# Antibody variants against a quercetin dioxygenase-like cupin

The antibody covers a surface of strands and loops on a quercetin dioxygenase-like cupin family protein from the Bacteroidota/Chlorobiota group, where hydrophobic side chains lie beside acidic and basic ones. The binder is an Fv, with residues numbered sequentially along each chain. All structures and binding outcomes here are computed, not measured.

Target: MEQIINEIFEKGNQITNGYFTGNAFLNLLQEKDENNDFALGNVTFESGARTNWHTHPRGQVLIITDGTGIYQERGQVAQLIKKGDIINIPEDVEHWHGASAVSGMIHIAITNYKDEENVTWLQAVSEEEYAIANKQIQR

Starting design: VH: QVQLVQSGAEVKKPGASVKVSCKAFGYTFTDYAIHWVRQAPGQGLEWVGWIFPGNDATRYAQKFQGRVTMTRDTSISTAYMELSRLRSDDTAVYYCARESDDTQSRALGYWGQGTMVTVSS VL: DIQMTQSPSSVSASVGDRVTIACQASQSNPYLFNWYQQRPGKAPQLLIYKASILQSGVPSRFSGSGSGTDFTLTINSLQPEDFATYYCQQYYRSRITFGGGTKLEIK

The predicted pose of the binder on its target:
């Protein structure tokens, strides 16, 4: 297993909320507050790790800082994401993201709130869906 | 075989609430969203919303926000739609439907038989 | 919110005819565009998904296609059981919208 990961921030705590497959870690850099109507987090995915399908009621921006990953919207072909990429995710668009099968991935997430909510979680990304997505990004 | 069986017809007065049930058979209930779609007599299809039974996530059509609540009971594989403050124009057949096996399409592959809800004074 | 235009609202045709029904969607994404058939007194049934893929058990005389935001359902060589109402459907930002329906009647 290749491990080419350069961390800008400490990895943080392992995510155990049941909405991720594999090992992923969150370092919450900035919480919502009076001046910042968003959460800012650094998320580290080990190879094979990914989110469930989900939406954000006020969107999300991902900034890929290292490794290779996958981003996929419902009804779209999976997209390779890598260091230097910025992904602008519109509100209520169903998507998932994570590391590729061959590398870990690290991103910063800027997740806007609608009132007190910033995410709606859905189904896990199955092993079959993940395998198809990994093939799609190699094209 | 996937099957959705709905509760029986309801007659309600304006201002009341109705709760329609949808019992699922033949698949893992928590794996697929259940949608509710209504059809007034002689009219087209109108989407009401969906619930994902895996974690109770819901999405409602704007028109019904604040009047509809979708819930589920995973122990008996049953989804519910409750509509409050009923009006005569809520008279319709209410269908539950499960997403098709190909969830990428978000198509409604399996439908219940429908539940007639009549709202009259 | 989002708009979906389905035309015509009704059509009269004879057994053996070719019929085309159109929908204009708010987005050009055939993977999230579907068609349903509803026979009188029955629940709707999925006919075509992802714009062009026939649901299991649907006869090959049905076909669907999409170009940009324009989607069509075609029935070749109409049969007596095809006289029903047809609805298009799109999924956009976690919400469903149906077209207004097309009632296909015997001429």
């Amino acid at each position: 297993m290749e491990q080419i990961i350069n961390e800008i921030f400490e990895k943080g705590n392992q995510i155990t909320n049941g909405y991720f497959t594999g090992n992923a870690f969150l370092n919450l850099l900035q919480e919502k507050d009076e001046n910042n109507d968003f959460a800012l987090g650094n998320v580290t995915f080990e190879s094979g790790a990914r989110t469930n399908w989900h939406t954000h009621p006020r969107g999300q921006v991902l900034i890929i800082t290292d490794g290779t990953g996958i981003y996929q919207e419902r009804g779209q072909v999976a997209q390779l994401i890598k260091k230097g990429d910025i992904i602008n995710i519109p509100e209520d668009v169903e998507h998932w993201h994570g590391a590729s099968a061959v590398s870990g991935m690290i991103h910063i997430a800027i997740t806007n709130y609608k009132d007190e909510e910033n995410v709606t979680w859905l189904q896990a990304v199955s092993e079959e869906e993940y395998a198809i997505a990994n093939k799609q990004i190699q094209r | 075989q996937v099957q959705l069986v709905q509760s029986g017809a309801e007659v309600k007065k304006p201002g009341a609430s109705v709760k329609v049930s949808c019992k699922a058979f033949g698949y893992t209930f928590t794996d697929y969203a259940i949608h509710w779609v209504r059809q007034a007599p002689g009219q087209g299809l109108e989407w009401v919303g969906w619930i994902f039974p895996g974690n109770d996530a819901t999405r409602y059509a704007q028109k019904f926000q604040g009047r509809v609540t979708m819930t589920r009971d995973t122990s008996i594989s049953t989804a519910y739609m409750e509509l409050s403050r009923l009006r005569s124009d809520d008279t319709a057949v209410y269908y539950c439907a499960r997403e098709s096996d190909d969830t990428q399409s978000r198509a409604l592959g399996y439908w219940g038989q429908g539940t007639m809800v009549t709202v009259s004074s | 919110d989002i708009q979906m235009t389905q035309s015509p609202s009704s059509v009269s045709a004879s057994v053996g005819d070719r019929v085309t029904i159109a929908c204009q969607a708010s987005q050009s994404n055939p993977y999230l565009f579907n068609w349903y058939q509803q026979r009188p007194g029955k629940a709707p049934q999925l006919l075509i998904y992802k714009a062009s893929i026939l649901q299991s058990g649907v006869p090959s005389r049905f076909s669907g296609s999409g170009s940009g935001t324009d989607f069509t359902l075609t029935i070749n060589s109409l049969q007596p059981e095809d006289f029903a109402t047809y609805y298009c459907q799109q999924y956009y930002r976690s919400r469903i919208t149906f077209g207004g329906g097309t009632k296909l009647e015997i001429k």

At the start, CDR-H2 rests on the target strand from Trp121 to Gln123. CDR-H3 and the light chain meet two target loops, one carrying Arg74 and Gly75, the other the acidic Asp92 and Glu94.

## Variant 1

With heavy-chain N55Q + light-chain Y91F, predicted affinity falls. The antibody adopts a different pose, with heavy-chain residue 55 hydrogen-bonding to the target backbone at Gly75 instead of Trp121. Light-chain Phe91, lacking tyrosine's hydroxyl, loses both the hydrogen bond and the packing with target Glu94. Either mutation could be responsible.

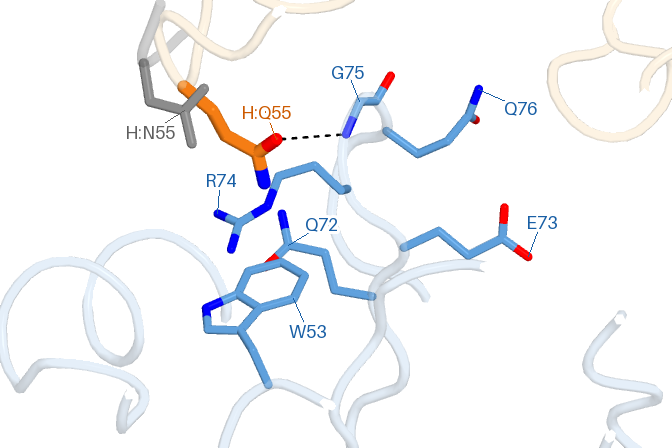
Heavy-chain N55Q near target Arg74 and Gly75, with the old binder overlaid on the new pose (old side chain gray, new orange, target blue). In every panel, a dashed line is a polar contact in that particular model; the description keeps to bonds found in a majority of the models.

## Variant 2

Light-chain Y31E + I96M is predicted to strengthen binding and becomes the working design. Light-chain Glu31 lies against target Gly75 as tyrosine did, and residue 96 makes no stable contact in either form. Light-chain Ser94 gains a hydrogen bond to target Glu94, while heavy-chain Gln104 loses its bond to the Gly75 backbone. The added negative charge may suit nearby target Arg74, but neither mutation is tested alone.

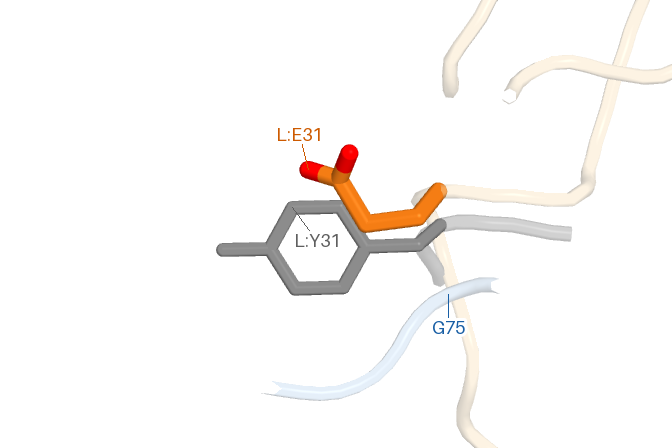
Light-chain Y31E beside target Gly75.

## Variant 3

Predicted binding is greatly reduced by heavy-chain F52K + N55V. No reliable pose emerges. Heavy-chain Phe52 normally covers target Leu122 and Gln123, and Asn55 bonds to the target's Trp121 backbone. Charged lysine is probably a poor substitute for the ring, and valine's side chain cannot hydrogen-bond.

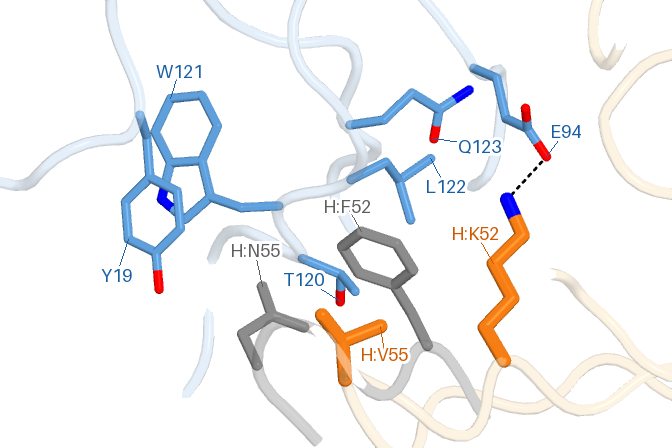
Heavy-chain F52K + N55V with target Trp121, Leu122 and Gln123.

## Variant 4

Heavy-chain W50E + Q104E is predicted to weaken binding sharply. The mutations replace the tryptophan resting on target Leu122 and the glutamine now bonded to target Glu129. The resulting pose is uncertain, but one carboxylate beside a leucine and another facing an acid are both plausibly unfavorable.

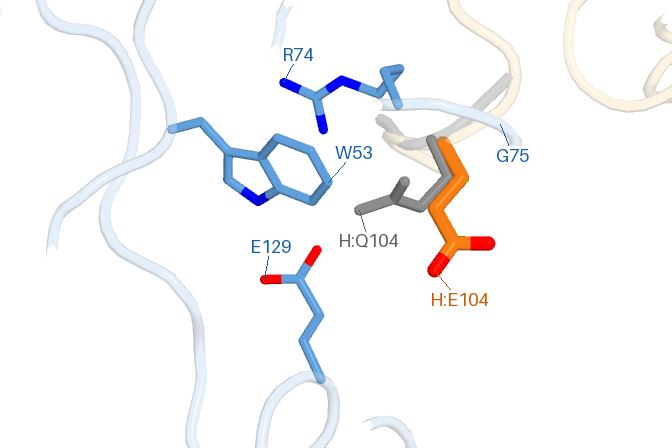
Heavy-chain Q104E, overlaid on the earlier pose, with target Trp53 and Glu129.

## Variant 5

Predicted affinity falls steeply with heavy-chain A57G + R106G. Heavy-chain residue 57 only grazes the target before and after, whereas Gly106 gives up arginine's salt bridge to target Glu94. That loss may outweigh any relief from removing a positive charge near target Arg74. Heavy-chain Thr103 and Gln104 gain contacts with Arg74, and Gln104 releases target Glu129.

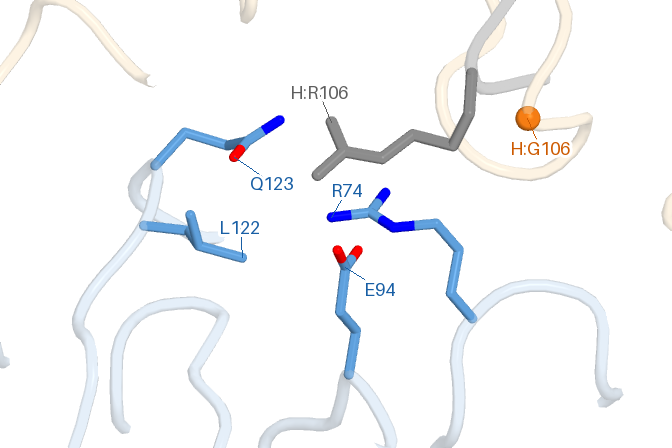
Heavy-chain R106G with target Arg74 and Glu94.

## Variant 6

For heavy-chain R106Y + light-chain E31G, predicted binding is much reduced. The complex cannot be modelled with confidence. Tyrosine cannot form the salt bridge to target Glu94, and glycine removes the side chain lying against target Gly75, so both may contribute.

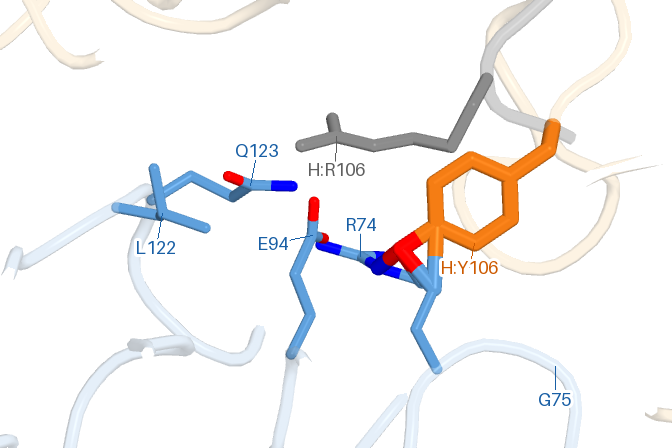
Heavy-chain R106Y with target Arg74, Gly75 and Glu94.

## Variant 7

Heavy-chain R106Y + light-chain N29D is predicted to weaken binding greatly. Again the pose is unresolved. Light-chain Asn29 only brushes the target loop from Arg74 to Gln76, making the lost heavy-chain arginine the likelier cause.

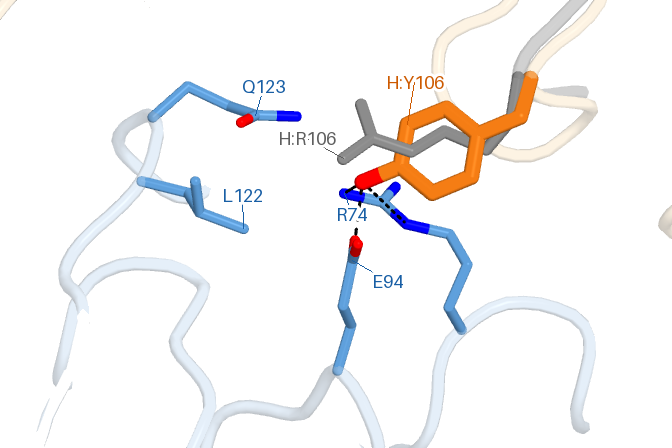
Heavy-chain R106Y with target Arg74, Glu94 and Leu122.

## Variant 8

With heavy-chain A33L + light-chain N29D, predicted affinity rises, and both mutations enter the working design. Heavy-chain Leu33 lightly touches target Leu122 and Gln123, where alanine reached only Gln123, and heavy-chain Glu99 gains a hydrogen bond to Gln123. Light-chain Asp29 retains just a glancing contact with target Gln76. Leucine may fill space beside the strand, although the pairing leaves the credit open.

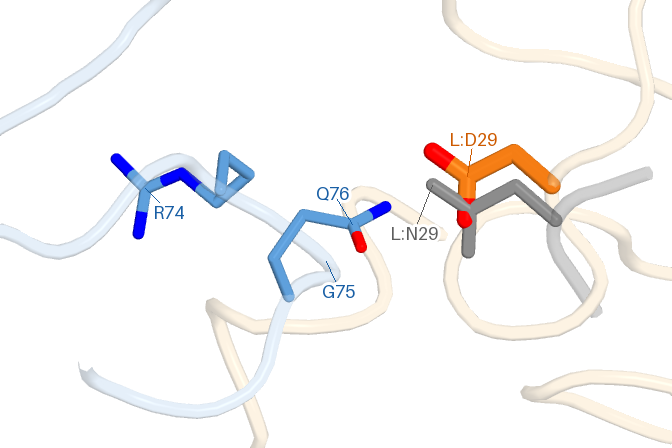
Light-chain N29D with target Arg74, Gly75 and Gln76.

## Variant 9

Heavy-chain Q104G + light-chain D29N leaves predicted binding essentially unchanged, and the working design stands. Heavy-chain Gly104 loses glutamine's packing against target Trp53 and its hydrogen bond to Glu129, suggesting that these contacts add little. Light-chain Asn29 remains at the margin of the interface.

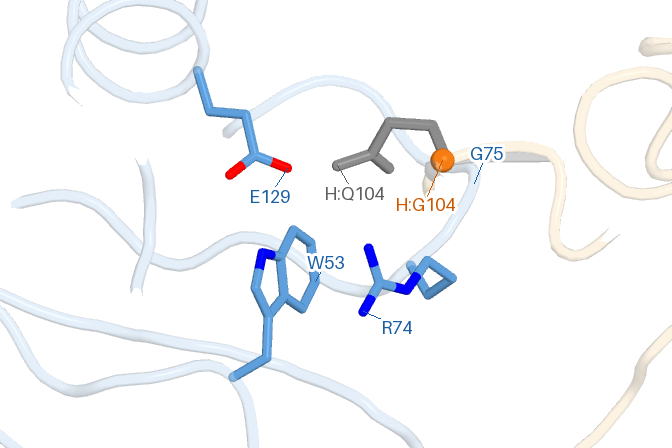
Heavy-chain Q104G with target Trp53, Arg74 and Glu129.

## Variant 10

Predicted affinity falls sharply with heavy-chain L33Y + light-chain Y91K. Heavy-chain Tyr33 packs against the strand and hydrogen-bonds to target Arg74 and Glu94. However, light-chain residue 91 leaves Glu94 for Arg74, bringing two positive residues together, and heavy-chain Asp31 and Glu99 lose their bonds to target Gln123. The new contacts apparently fail to offset those displaced.

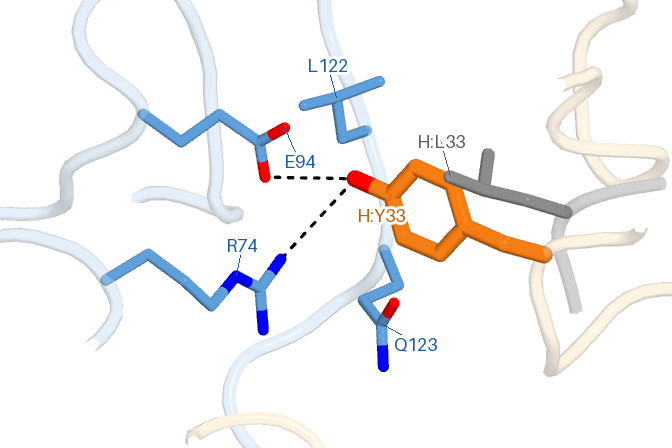
Heavy-chain L33Y with target Arg74, Glu94, Leu122 and Gln123.

## Variant 11

Light-chain D29L + R93S greatly reduces predicted binding. Light-chain Arg93 lies along target Asp92 and Val93, whereas the short serine scarcely reaches Asp92, and light-chain Leu29 finds no lasting partner. Heavy-chain hydrogen bonds to target Thr55 and Gln123 also disappear. Poorer coverage of the acidic loop is one plausible cause.

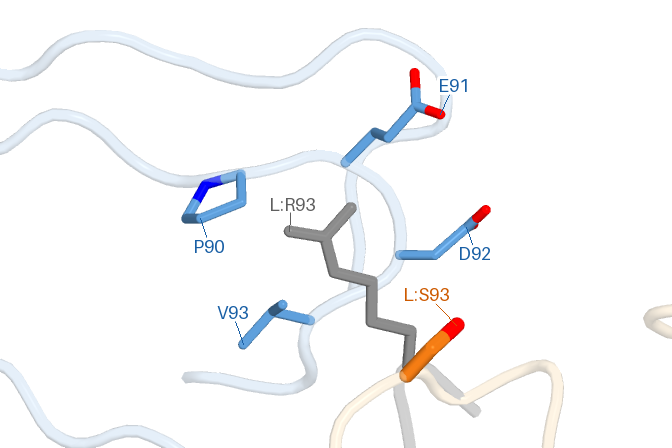
Light-chain R93S with target Asp92 and Val93.

## Variant 12

Predicted binding is about the same with light-chain D29N + I53T, which is not carried forward. Light-chain residue 29 loses its faint contact with target Gln76, and residue 53 has no steady contact either way. Together with variant 9, this suggests that aspartate and asparagine serve equally at position 29, pointing indirectly to heavy-chain Leu33 for the gain in variant 8.

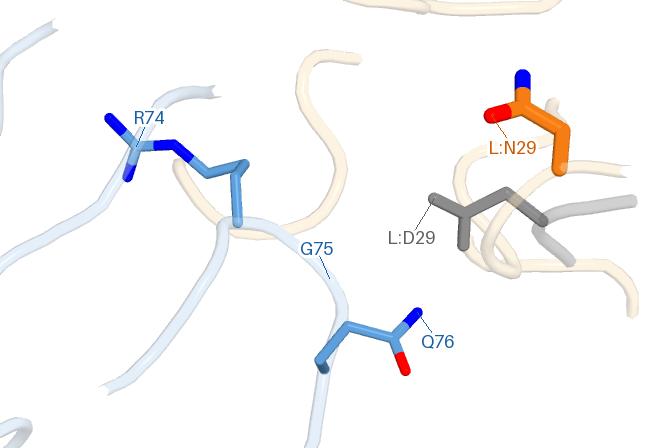
Light-chain D29N with target Arg74, Gly75 and Gln76.

## Variant 13

Heavy-chain N55L + light-chain D29F is predicted to weaken binding severely. No dependable pose is found. Leucine resembles asparagine in size but cannot keep its hydrogen bond to the target's Trp121 backbone, and bulky phenylalanine may be ill-suited to the polar edge near target Gln76.

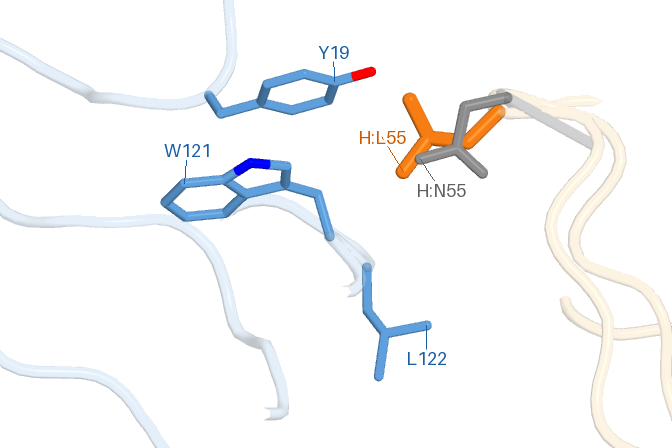
Heavy-chain N55L, overlaid on the earlier pose, with target Tyr19, Trp121 and Leu122.

## Variant 14

With heavy-chain Q104S + R106Y, predicted affinity falls far below that of the working design. Heavy-chain Tyr106 packs against target Arg74 and bonds to its backbone, but the salt bridge to Glu94 is gone. Heavy-chain Ser104 loses target Trp53 and Glu129, a loss tolerated in variant 9, so the arginine probably matters more.

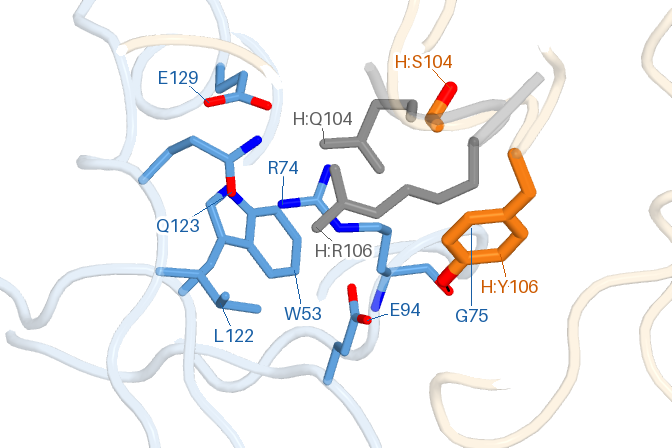
Heavy-chain Q104S + R106Y with target Trp53, Arg74, Glu94 and Glu129.

## Variant 15

Predicted binding is reduced by heavy-chain F52L + light-chain L32F. Heavy-chain residue 52 still covers target Leu122 and Gln123, and light-chain residue 32 still meets target Arg74 and Gly75. The contacts alone do not explain the decline.

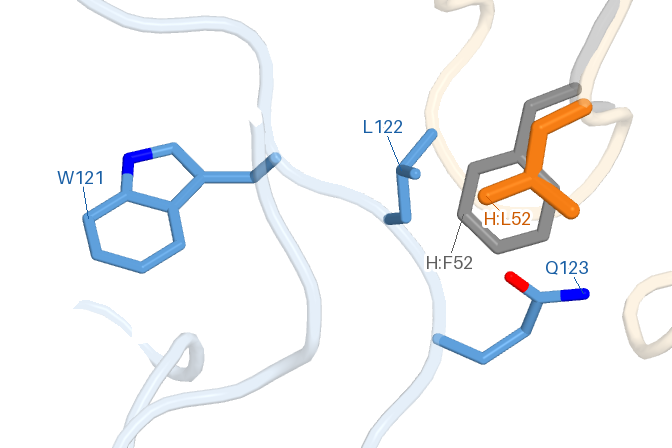
Heavy-chain F52L with target Trp121, Leu122 and Gln123.

## Variant 16

Heavy-chain W50L + R106E brings a large fall in predicted affinity. Reversing the charge creates a salt bridge to target Arg74, but replaces the one to Glu94 with a close approach of two acids. Heavy-chain Leu50 also loses tryptophan's contact with target Leu122. Either cost could dominate.

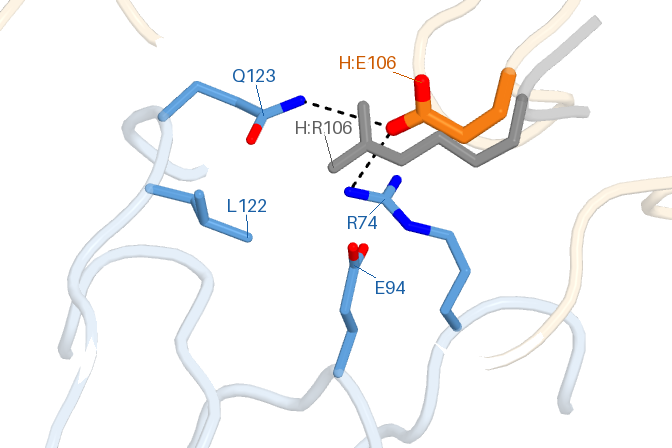
Heavy-chain R106E with target Arg74 and Glu94.

## Variant 17

Heavy-chain Y32N + light-chain R95Y is predicted to weaken binding. Heavy-chain residue 32 skims target Gln123 in both forms. Light-chain Arg95, salt-bridged to target Asp92 at the start, has no stable contact in the working design, and tyrosine only grazes Asp92. Light-chain Leu32 loses its packing against target Arg74, but the cause of the decline remains unclear.

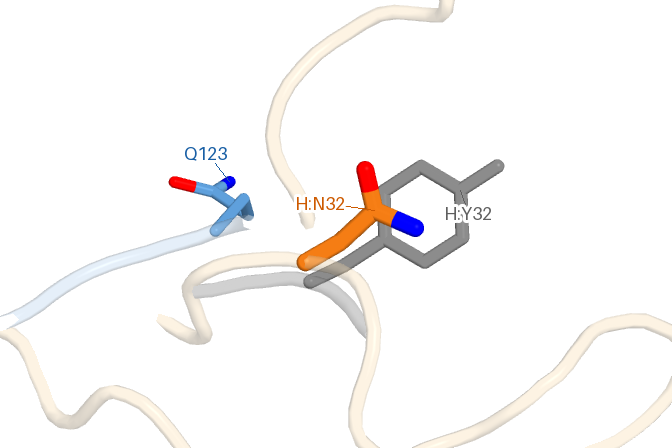
Heavy-chain Y32N beside target Gln123.

## What the predictions favor

The best design is variant 8, carrying heavy-chain A33L and light-chain N29D + Y31E + I96M. Its predicted binding is greatly improved over the start, and its interface is modelled with confidence.

Final design: VH: QVQLVQSGAEVKKPGASVKVSCKAFGYTFTDYLIHWVRQAPGQGLEWVGWIFPGNDATRYAQKFQGRVTMTRDTSISTAYMELSRLRSDDTAVYYCARESDDTQSRALGYWGQGTMVTVSS VL: DIQMTQSPSSVSASVGDRVTIACQASQSDPELFNWYQQRPGKAPQLLIYKASILQSGVPSRFSGSGSGTDFTLTINSLQPEDFATYYCQQYYRSRMTFGGGTKLEIK

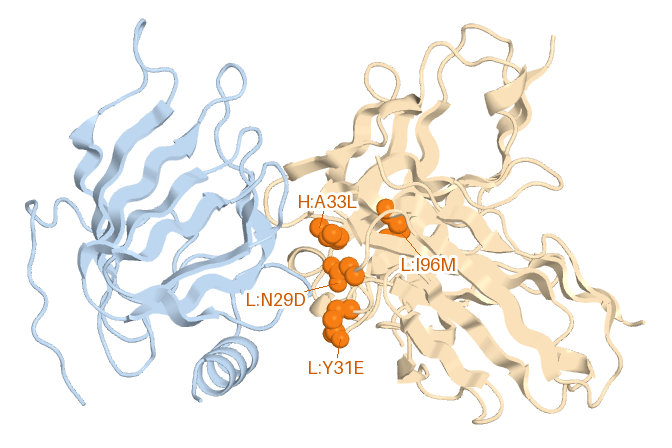
The final complex, with the target pale blue, the binder pale orange and side chains that differ from the start as orange spheres.

Because every variant pairs mutations, preferences at single positions are inferences. Over target Leu122, the predictions favor aromatic packing from heavy-chain Trp50 and Phe52, with a medium-sized hydrophobic residue such as leucine at heavy-chain position 33. Hydrogen bonds flank this patch: the short amide of heavy-chain Asn55 meets the target's Trp121 backbone, while heavy-chain Glu99 and the Asp31 backbone engage target Gln123.

At the target's acidic loop, they favor positive charges and hydrogen-bond donors. Heavy-chain Arg106 and light-chain Tyr91 and Ser94 converge on target Glu94, while heavy-chain Arg59 pairs with target Asp92 and the long light-chain Arg93 packs alongside. Light-chain Glu31 and Leu32 cover target Gly75.

Heavy-chain position 104 appears tolerant of glycine, and light-chain position 29 of asparagine or aspartate. The predictions argue against putting charges on the Leu122 patch, replacing heavy-chain Asn55, or trading contacts with target Glu94 for contacts with Arg74. Every variant lacking heavy-chain Arg106 has far weaker predicted binding, even though that arginine sits near a like charge.